The target was an acyl carrier protein from Streptomyces.

Target sequence: MTNVDMRISDILTGKLDVDPADVTPGASFEDLGLDSLAIVEFTEILQETFEVTFTDDDVSEVDSLADVSTLLRRRGVDV

Starting nanobody, numbered sequentially along the chain: DVQLVESGGGSVQAGGSLRLSCAASGRTDSIDVMAWFRQAPGKEREFVVAINRESGRTSYADSVKGRFTISVDNAKDTVYLQMNSLKPEDTAVYYCAAIIRENRGALLKYYWGLGTQVTVSS

Structure prediction before any mutation:
Amino acid sequence: MTNVDMRISDILTGKLDVDPADVTPGASFEDLGLDSLAIVEFTEILQETFEVTFTDDDVSEVDSLADVSTLLRRRGVDV
Amino acid sequence: DVQLVESGGGSVQAGGSLRLSCAASGRTDSIDVMAWFRQAPGKEREFVVAINRESGRTSYADSVKGRFTISVDNAKDTVYLQMNSLKPEDTAVYYCAAIIRENRGALLKYYWGLGTQVTVSS
Repeated sequence: MTNVDMRISDILTGKLDVDPADVTPGASFEDLGLDSLAIVEFTEILQETFEVTFTDDDVSEVDSLADVSTLLRRRGVDV
Repeated sequence: DVQLVESGGGSVQAGGSLRLSCAASGRTDSIDVMAWFRQAPGKEREFVVAINRESGRTSYADSVKGRFTISVDNAKDTVYLQMNSLKPEDTAVYYCAAIIRENRGALLKYYWGLGTQVTVSS
């Protein structure tokens, strides 16, 4: 489990009330029980936490925690 | 496609109030979330508030919590932002956004208005 994965998990469980048991590698946003508002909240928290900006295209292509990790690395976030 | 038209911006003294409106048209049945963002000169766009149209659940940025209130009139496909106790740091162009969840999955698509200027003088 990477440093980025741990930080993402902390956001989900600490700020978005996701059940820790649902936070598994590669979990989709549907698996995590996130509605559209929670996904908006999540992407805004990610951008603030990691000091990056996501384009609309970036957000439209992200469906899982693996996708989030990949996007963050592309935007220069270290593990 | 979704079109969004903001209105209600203007100039006000610190401590004052403004009410913004955003009317949506087009594929409005598909809109899950309506939101307000803002962008001050030389700064990145900032999340302000969002509302889930079906549940009424809201999310506010900490900087506006307790001062701003979002509401929606689903019959008119219109969202409102009541802004009270305005501060000079609230000065920005305010953008309405509509968020649609495409493909029955987690993929979100954002539609943006052209923005409305809010200016708060000390």

All structures and binding outcomes here are computed predictions, with no experiments behind them.

The first variant made the swaps D29→S, I99→T and R101→L, and its predicted affinity was lower than that of the starting design, the incumbent. In CDR3, I99 had rested against target V40 and R101 had hydrogen-bonded to the backbone of target L34. Neither replacement held a steady contact, and the pose shifted. Position 29 in CDR1 had no lasting contact either way, so the CDR3 losses seemed the likelier cause.

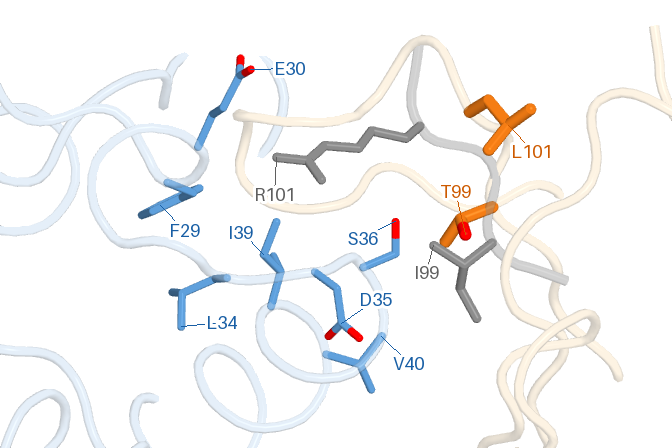
R101→L and I99→T near target L34 and V40, with old side chains in gray, new ones in orange and target residues in blue. Throughout, dashed lines are the polar contacts of just the one model drawn; only those that persist from model to model count as bonds in the text.

Next came V33→P, L107→V and L108→H, which were predicted to worsen binding greatly. V33 in CDR1 had touched target S36 and L37, while in CDR3, L107 had lain along target S60, E61 and D63, and L108 against target S36 and I39. The variant could not be placed reliably, leaving no new contacts to interpret.

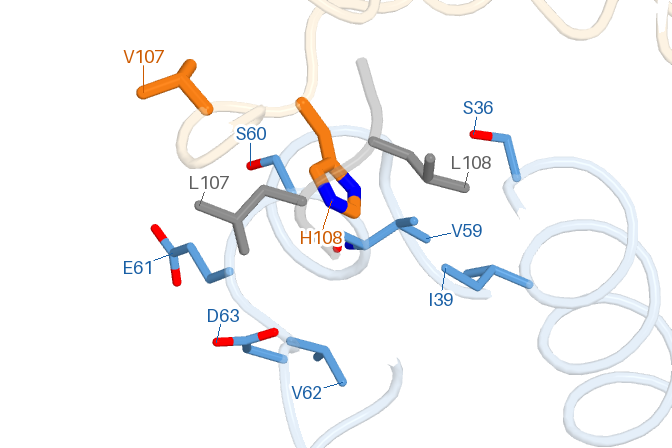
L108→H and L107→V, overlaid on the earlier pose, near target S36, I39 and S60.

With N52→F, R57→K and L108→G, affinity was estimated to be far below the incumbent's. Both CDR2 replacements still met target L37, but N52's hydrogen bond to target D35 was gone, as were R57's salt bridges to target D35 and E41. Lysine kept the charge without reproducing those bridges, perhaps because it lacks arginine's broad, forked tip. Glycine at 108 also gave up most of leucine's packing.

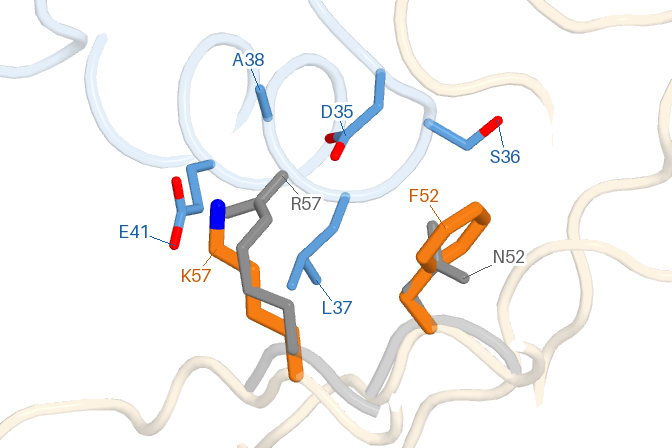
R57→K and N52→F beside target D35, L37 and E41.

The predicted verdict on A50→M, R57→I and Y110→M was strongly detrimental. Neither M50 nor I57 in CDR2 made steady contact, so the salt bridges were again missing. In CDR3, M110 met target V40 where tyrosine had met target V59. The pose shifted, and the binder's V33 came away from target S36 and L37.

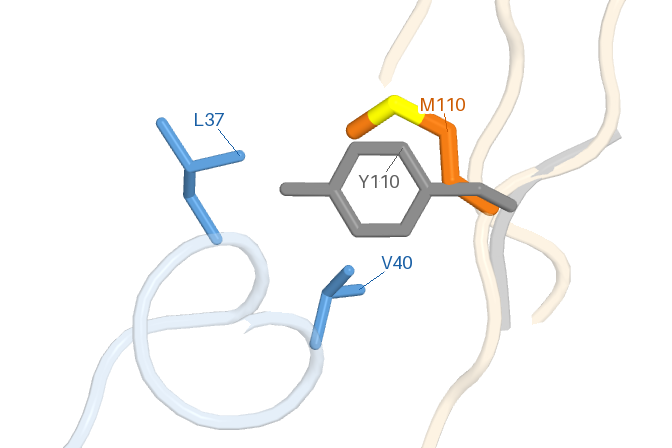
Y110→M near target L37 and V40, with the old binder overlaid on the new pose.

The short version for V33→L, T58→M and L107→F: much worse predicted binding. The nanobody adopted a different pose, with L33 against target V40 and E41 and F107 over at target D17. In CDR2, M58 lost threonine's faint contact with target L37. The larger side chains may not have fitted the original arrangement, though no one swap could be blamed.

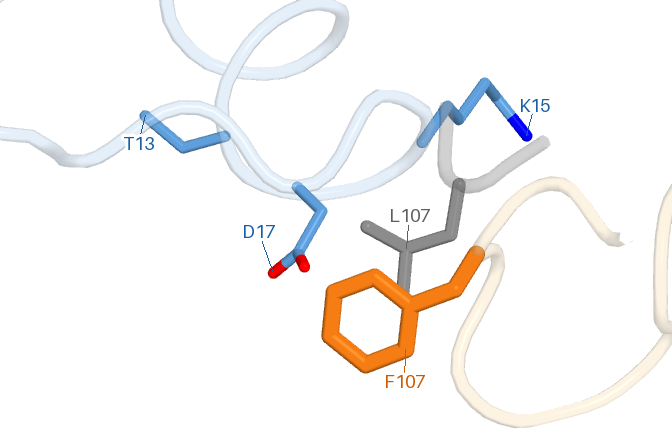
L107→F near target T13, K15 and D17, with the old binder overlaid on the new pose.

For E102→I, N103→T and A106→G, all in CDR3, the predicted call was enhanced binding. T103 gained a hydrogen bond to target D63, while position 102 stayed without a steady partner. G106 only brushed target F29 and D63, where alanine had packed, but neighbouring G105 now formed backbone hydrogen bonds with target F29 and E30, and R104 reached that same glutamate. Removing a methyl group may have let the loop settle closer. All three swaps were carried forward in the new incumbent.

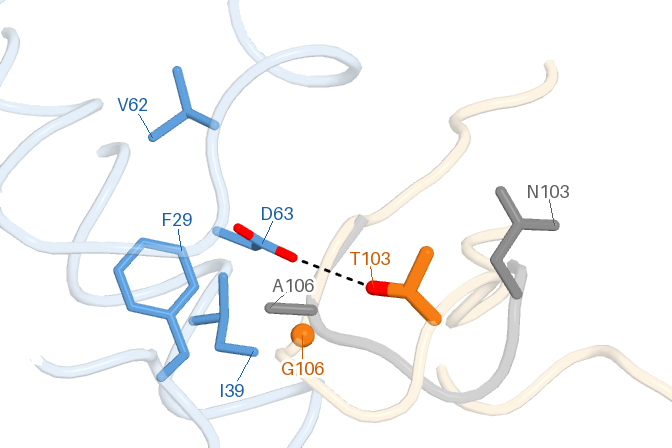
A106→G and N103→T beside target F29, I39, V62 and D63.

Variant D32→E, A50→I and I99→V had much lower predicted affinity than the incumbent. E32 in CDR1 kept aspartate's hydrogen bond to target S36, V99 still touched target V40, and I50 added packing on target L37 and V40. The binder's N52 lost touch with target L37 and its R104 stopped packing against target E30, but the contacts did not readily explain so large a drop.

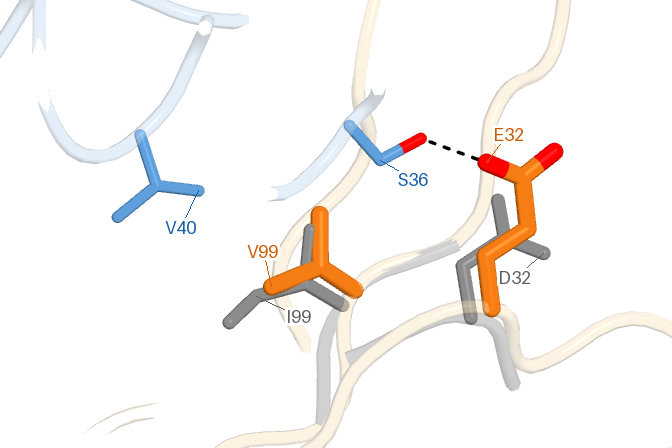
D32→E and I99→V next to target S36 and V40.

The pair N52→I and R57→H was expected to weaken binding sharply. Isoleucine preserved the contact with target L37, but histidine, shorter than arginine and mostly uncharged, only grazed that leucine and bridged to neither target D35 nor E41. The binder's S59 also lost its hydrogen bond to target E41. A new salt bridge from the binder's K109 to target D56 apparently could not compensate.

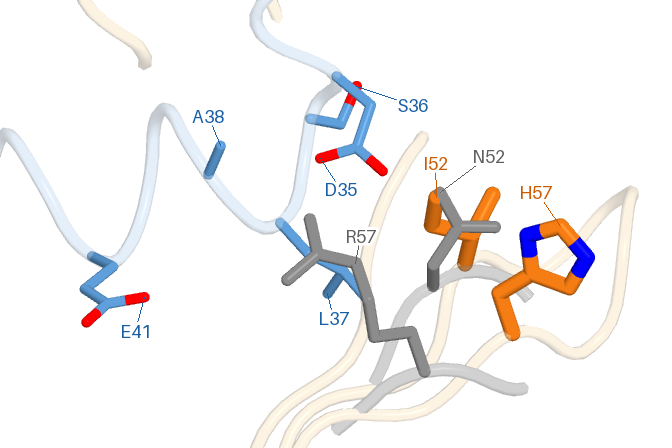
R57→H and N52→I beside target D35, L37 and E41.

Affinity with D32→L, G105→L and G106→R was estimated to fall far short of the incumbent's. Leucine at 32 could touch target S36 but had no polar group to bond with it. R106 made a salt bridge to target E30, yet the backbone bonds from position 105 disappeared, along with T103's bond to target D63. Filling both glycine positions plausibly disturbed the loop's close fit.

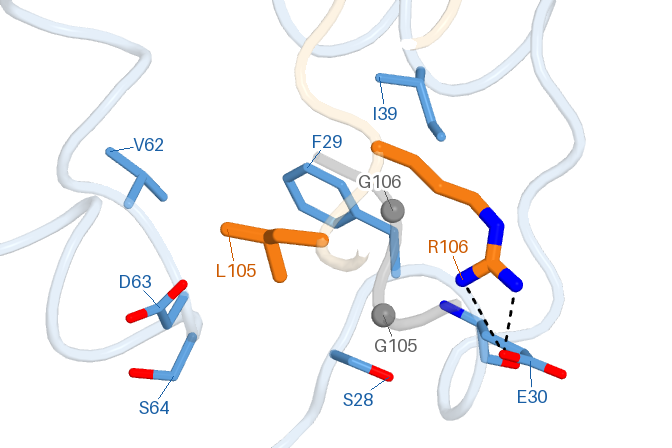
G106→R and G105→L near target F29, E30 and D63.

For R104→P and L107→A, the computed verdict was strongly beneficial. Proline gave up R104's salt bridge to target E30, but the binder's R101 took over that partner, leaving the backbone of target L34. Alanine kept only target S60 from leucine's wider footprint, while the binder's I102 gained contact with that serine and L108 reached target V40. A stiffer, less bulky CDR3 may have seated better, although the two effects could not be separated. This variant became the incumbent.

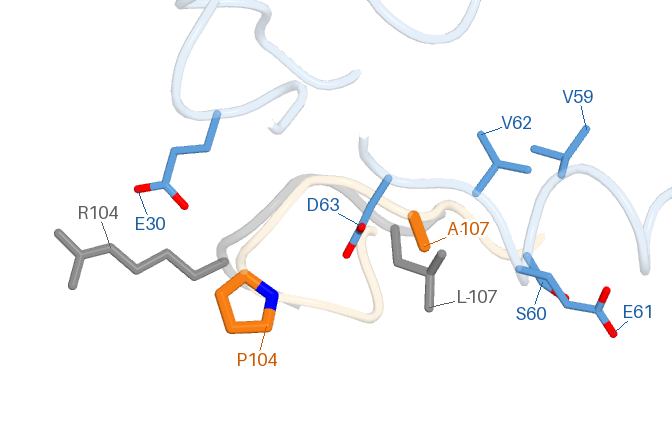
L107→A and R104→P near target E30, S60 and D63.

V33→Y, I102→Q and A107→H were, in short, predicted to give much weaker binding. V33 had sat against target S36 and L37, and both I102 and A107 against target S60. No dependable pose emerged for the variant. Crowding by the two new rings was possible, but there was no trustworthy structure to confirm it.

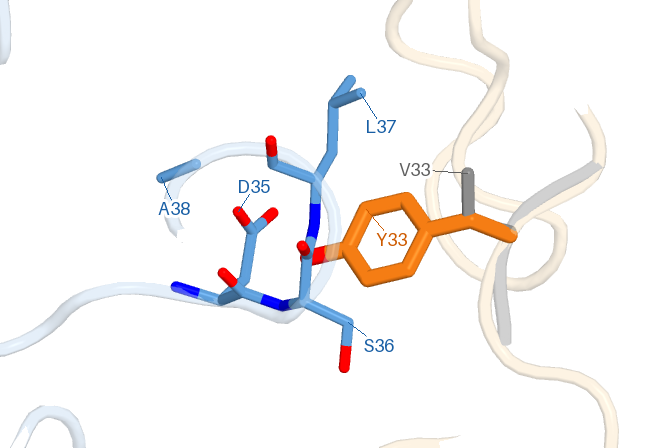
V33→Y, overlaid on the earlier pose, near target S36 and L37.

The prediction for A107→L and L108→P was greatly reduced binding. The restored leucine at 107 moved from target S60 to F29, V59 and V62. Proline at 108 held only target I39, giving up S36 and V40. CDR2 suffered too, as N52 lost target D35 and L37 and R57 lost its bridge to target E41, suggesting that a change in CDR3 could unsettle distant contacts.

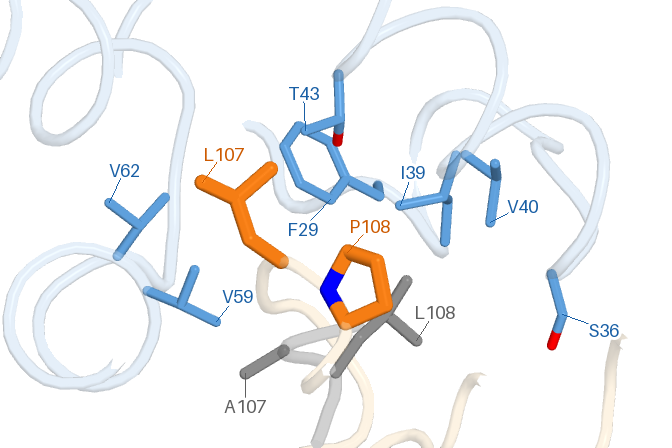
A107→L and L108→P among target F29, I39, V59 and V62.

Variant R57→I and G106→Y came out lower than the incumbent in predicted affinity. I57 retained contact with target L37 but could form no salt bridges. Y106 packed against target F29, E30 and I39 and hydrogen-bonded to that glutamate, while R101's bridge to it vanished. This was a milder setback than the earlier ones involving R57, so the tyrosine may have repaid part of the loss.

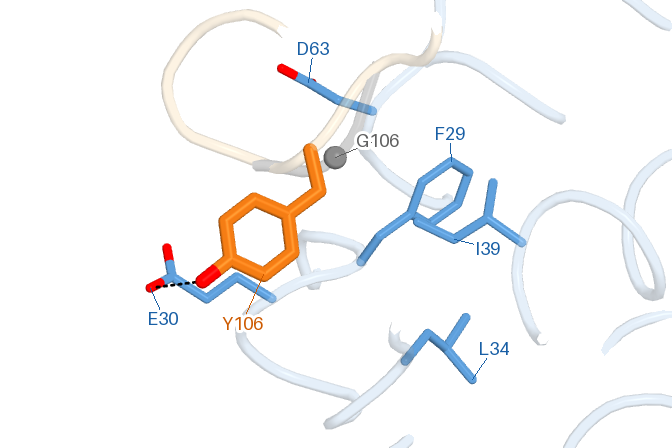
G106→Y among target F29, E30 and I39.

Together, S59→M, R101→F and A107→V were predicted to worsen binding considerably. Methionine in CDR2 still lay against target L37 and E41 but lacked serine's hydrogen bond to the latter. F101 traded the bridge to target E30 for packing on target S36 and I39, and V107 added contact with target D63. With the binder's D32, N52 and R57 each losing a polar link too, the extra nonpolar contact seemed a poor exchange.

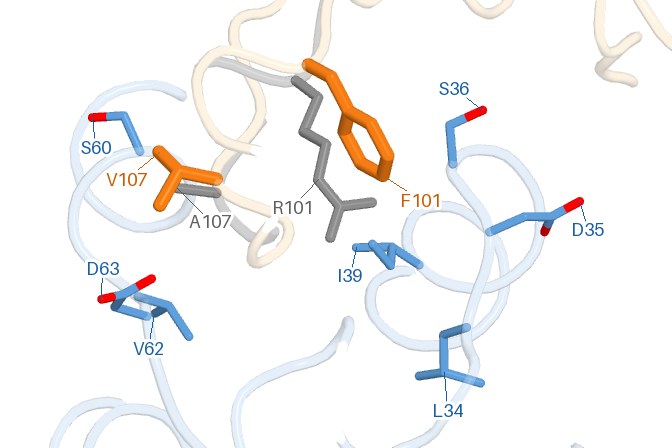
A107→V and R101→F near target S36, I39, S60 and D63.

The A50→K and R57→I variant's estimated affinity was well below the incumbent's. K50 reached target L37, V40 and E41 without forming a salt bridge, so relocating the positive charge did not replace what R57 had done. Framework residues F37 and F47 also came off target E44, hinting that the long lysine wedged the surfaces apart.

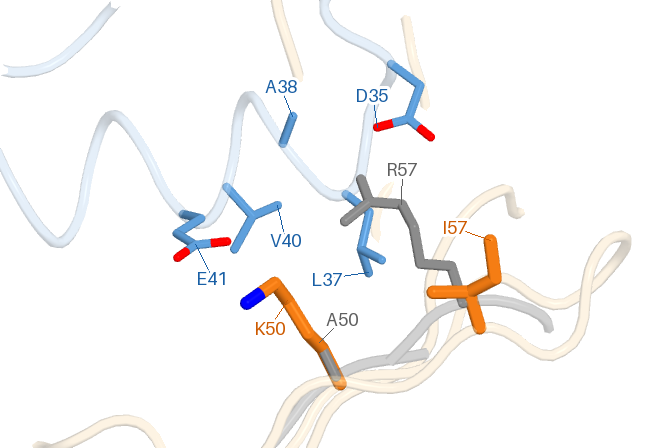
R57→I and A50→K beside target D35, L37, V40 and E41.

R101→I with G105→R was computed to be detrimental. R105 kept the backbone bonds to target F29 and E30 and added a salt bridge to target D63. I101, however, touched target S36 instead of bridging to target E30, and the binder's D32 and L108 lost their hydrogen bond and packing, respectively, at that serine. The cost probably lay more with position 101.

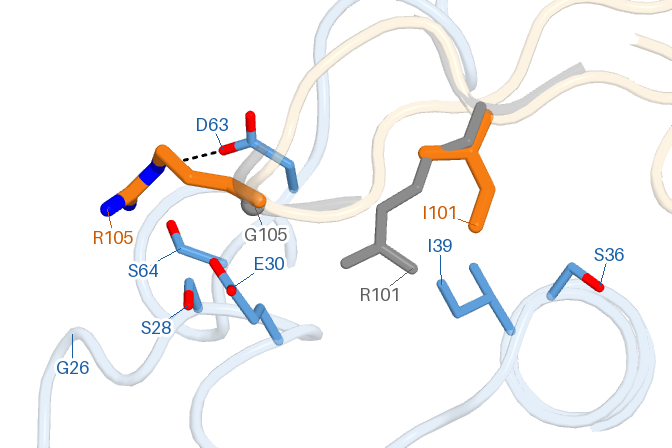
G105→R and R101→I near target S28, E30, S36 and D63.

For P104→K and G105→M, the short version was little predicted change in binding. M105 preserved the backbone bonds and packed against target S28 and D63, so glycine was not essential there. K104 bridged to target E30 as R101 let go, and L108 lost target V40. Gains and losses appeared to cancel, and the incumbent stayed.

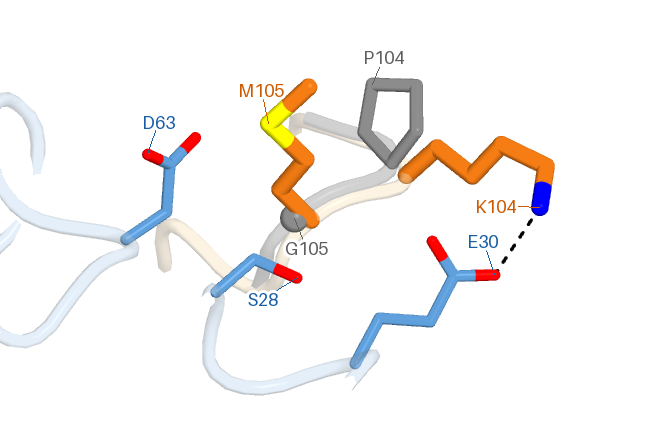
G105→M and P104→K near target S28, E30 and D63.

The predicted call on N52→H, G105→Y and G106→K was a steep reduction in binding. H52 touched target L37 but made no hydrogen bond to target D35. Y105 lost the backbone bonds, and K106 met target E30 without a salt bridge. The bridges from R57 to target E41 and from R101 to target E30 also broke. As before, replacing both glycines coincided with loss of the loop's backbone pairing.

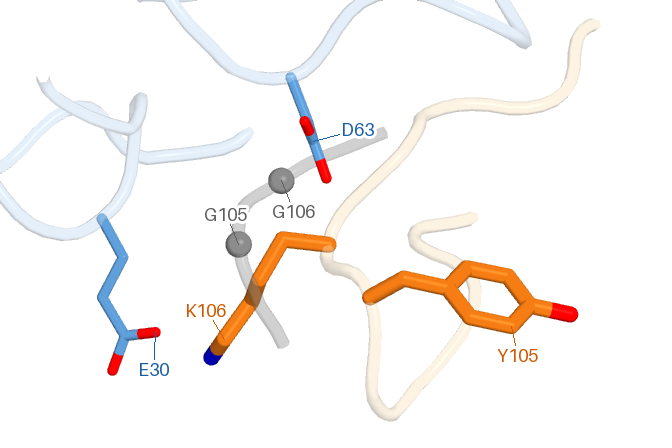
G105→Y and G106→K near target E30 and D63, with the old binder overlaid on the new pose.

Variant S59→D and L108→R ranked far below the incumbent in predicted affinity. Aspartate put a negative charge beside target E41, where serine had offered a hydrogen bond, and CDR2 lost its links from N52 to target D35 and from R57 to target E41. R108 made hydrogen bonds to target S36 and the backbone of target S60, but lost target V40. Repulsion was a plausible contributor, as was placing a charge against nonpolar target I39.

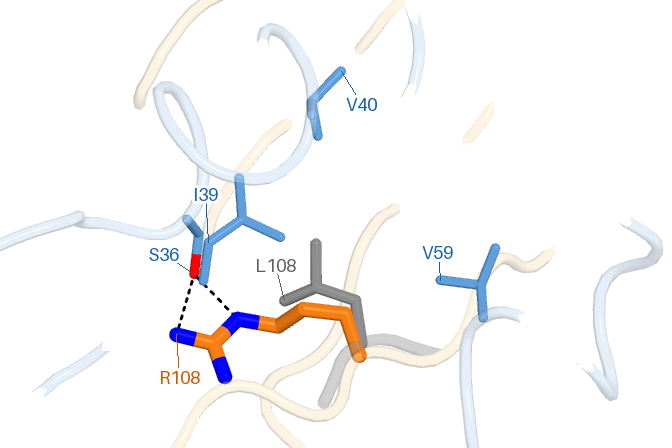
L108→R beside target S36, I39 and V40.

The best design overall carried E102→I, N103→T, R104→P, A106→G and L107→A, all in CDR3. It had a confidently modelled interface and was predicted to bind far better than the starting nanobody.

Final sequence: DVQLVESGGGSVQAGGSLRLSCAASGRTDSIDVMAWFRQAPGKEREFVVAINRESGRTSYADSVKGRFTISVDNAKDTVYLQMNSLKPEDTAVYYCAAIIRITPGGALKYYWGLGTQVTVSS

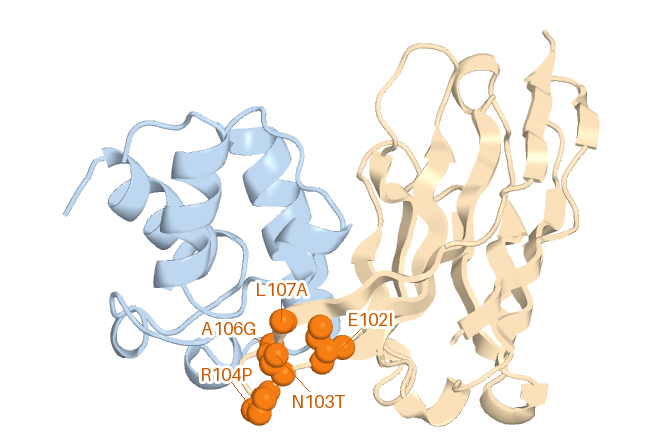
The final complex, with the target in pale blue, the binder in pale orange and the side chains that differ from the start as orange spheres.

Every variant combined swaps, so the lessons about single positions remained inferences. The predictions favored a binder that answered the acidic residues around target L37 with well-placed polar groups: R57 bridging target D35 and E41, N52 bonding to target D35, and S59 to target E41. Nearby, they favored D32 bonding to target S36 and modest nonpolar side chains, V33, I99 and L108, covering target S36, L37, I39 and V40. The binder's F37 and F47 against target E44, Y110 against target V59 and W112 bonding to target D56 completed that face.

In CDR3, the predictions favored a compact loop, with glycine at 106, alanine at 107 and I102 beside target S60, T103 bonding to target D63, and the backbone at 105 pairing with target F29 and E30. They also favored a positive partner for target E30, supplied by R101 when 104 was proline. They disfavored bulk at binder positions 33, 50 and 107, filling 105 and 106 together, replacing R57 or L108, bringing an acid close to target E41, and trading hydrogen bonds or salt bridges for extra hydrophobic contact.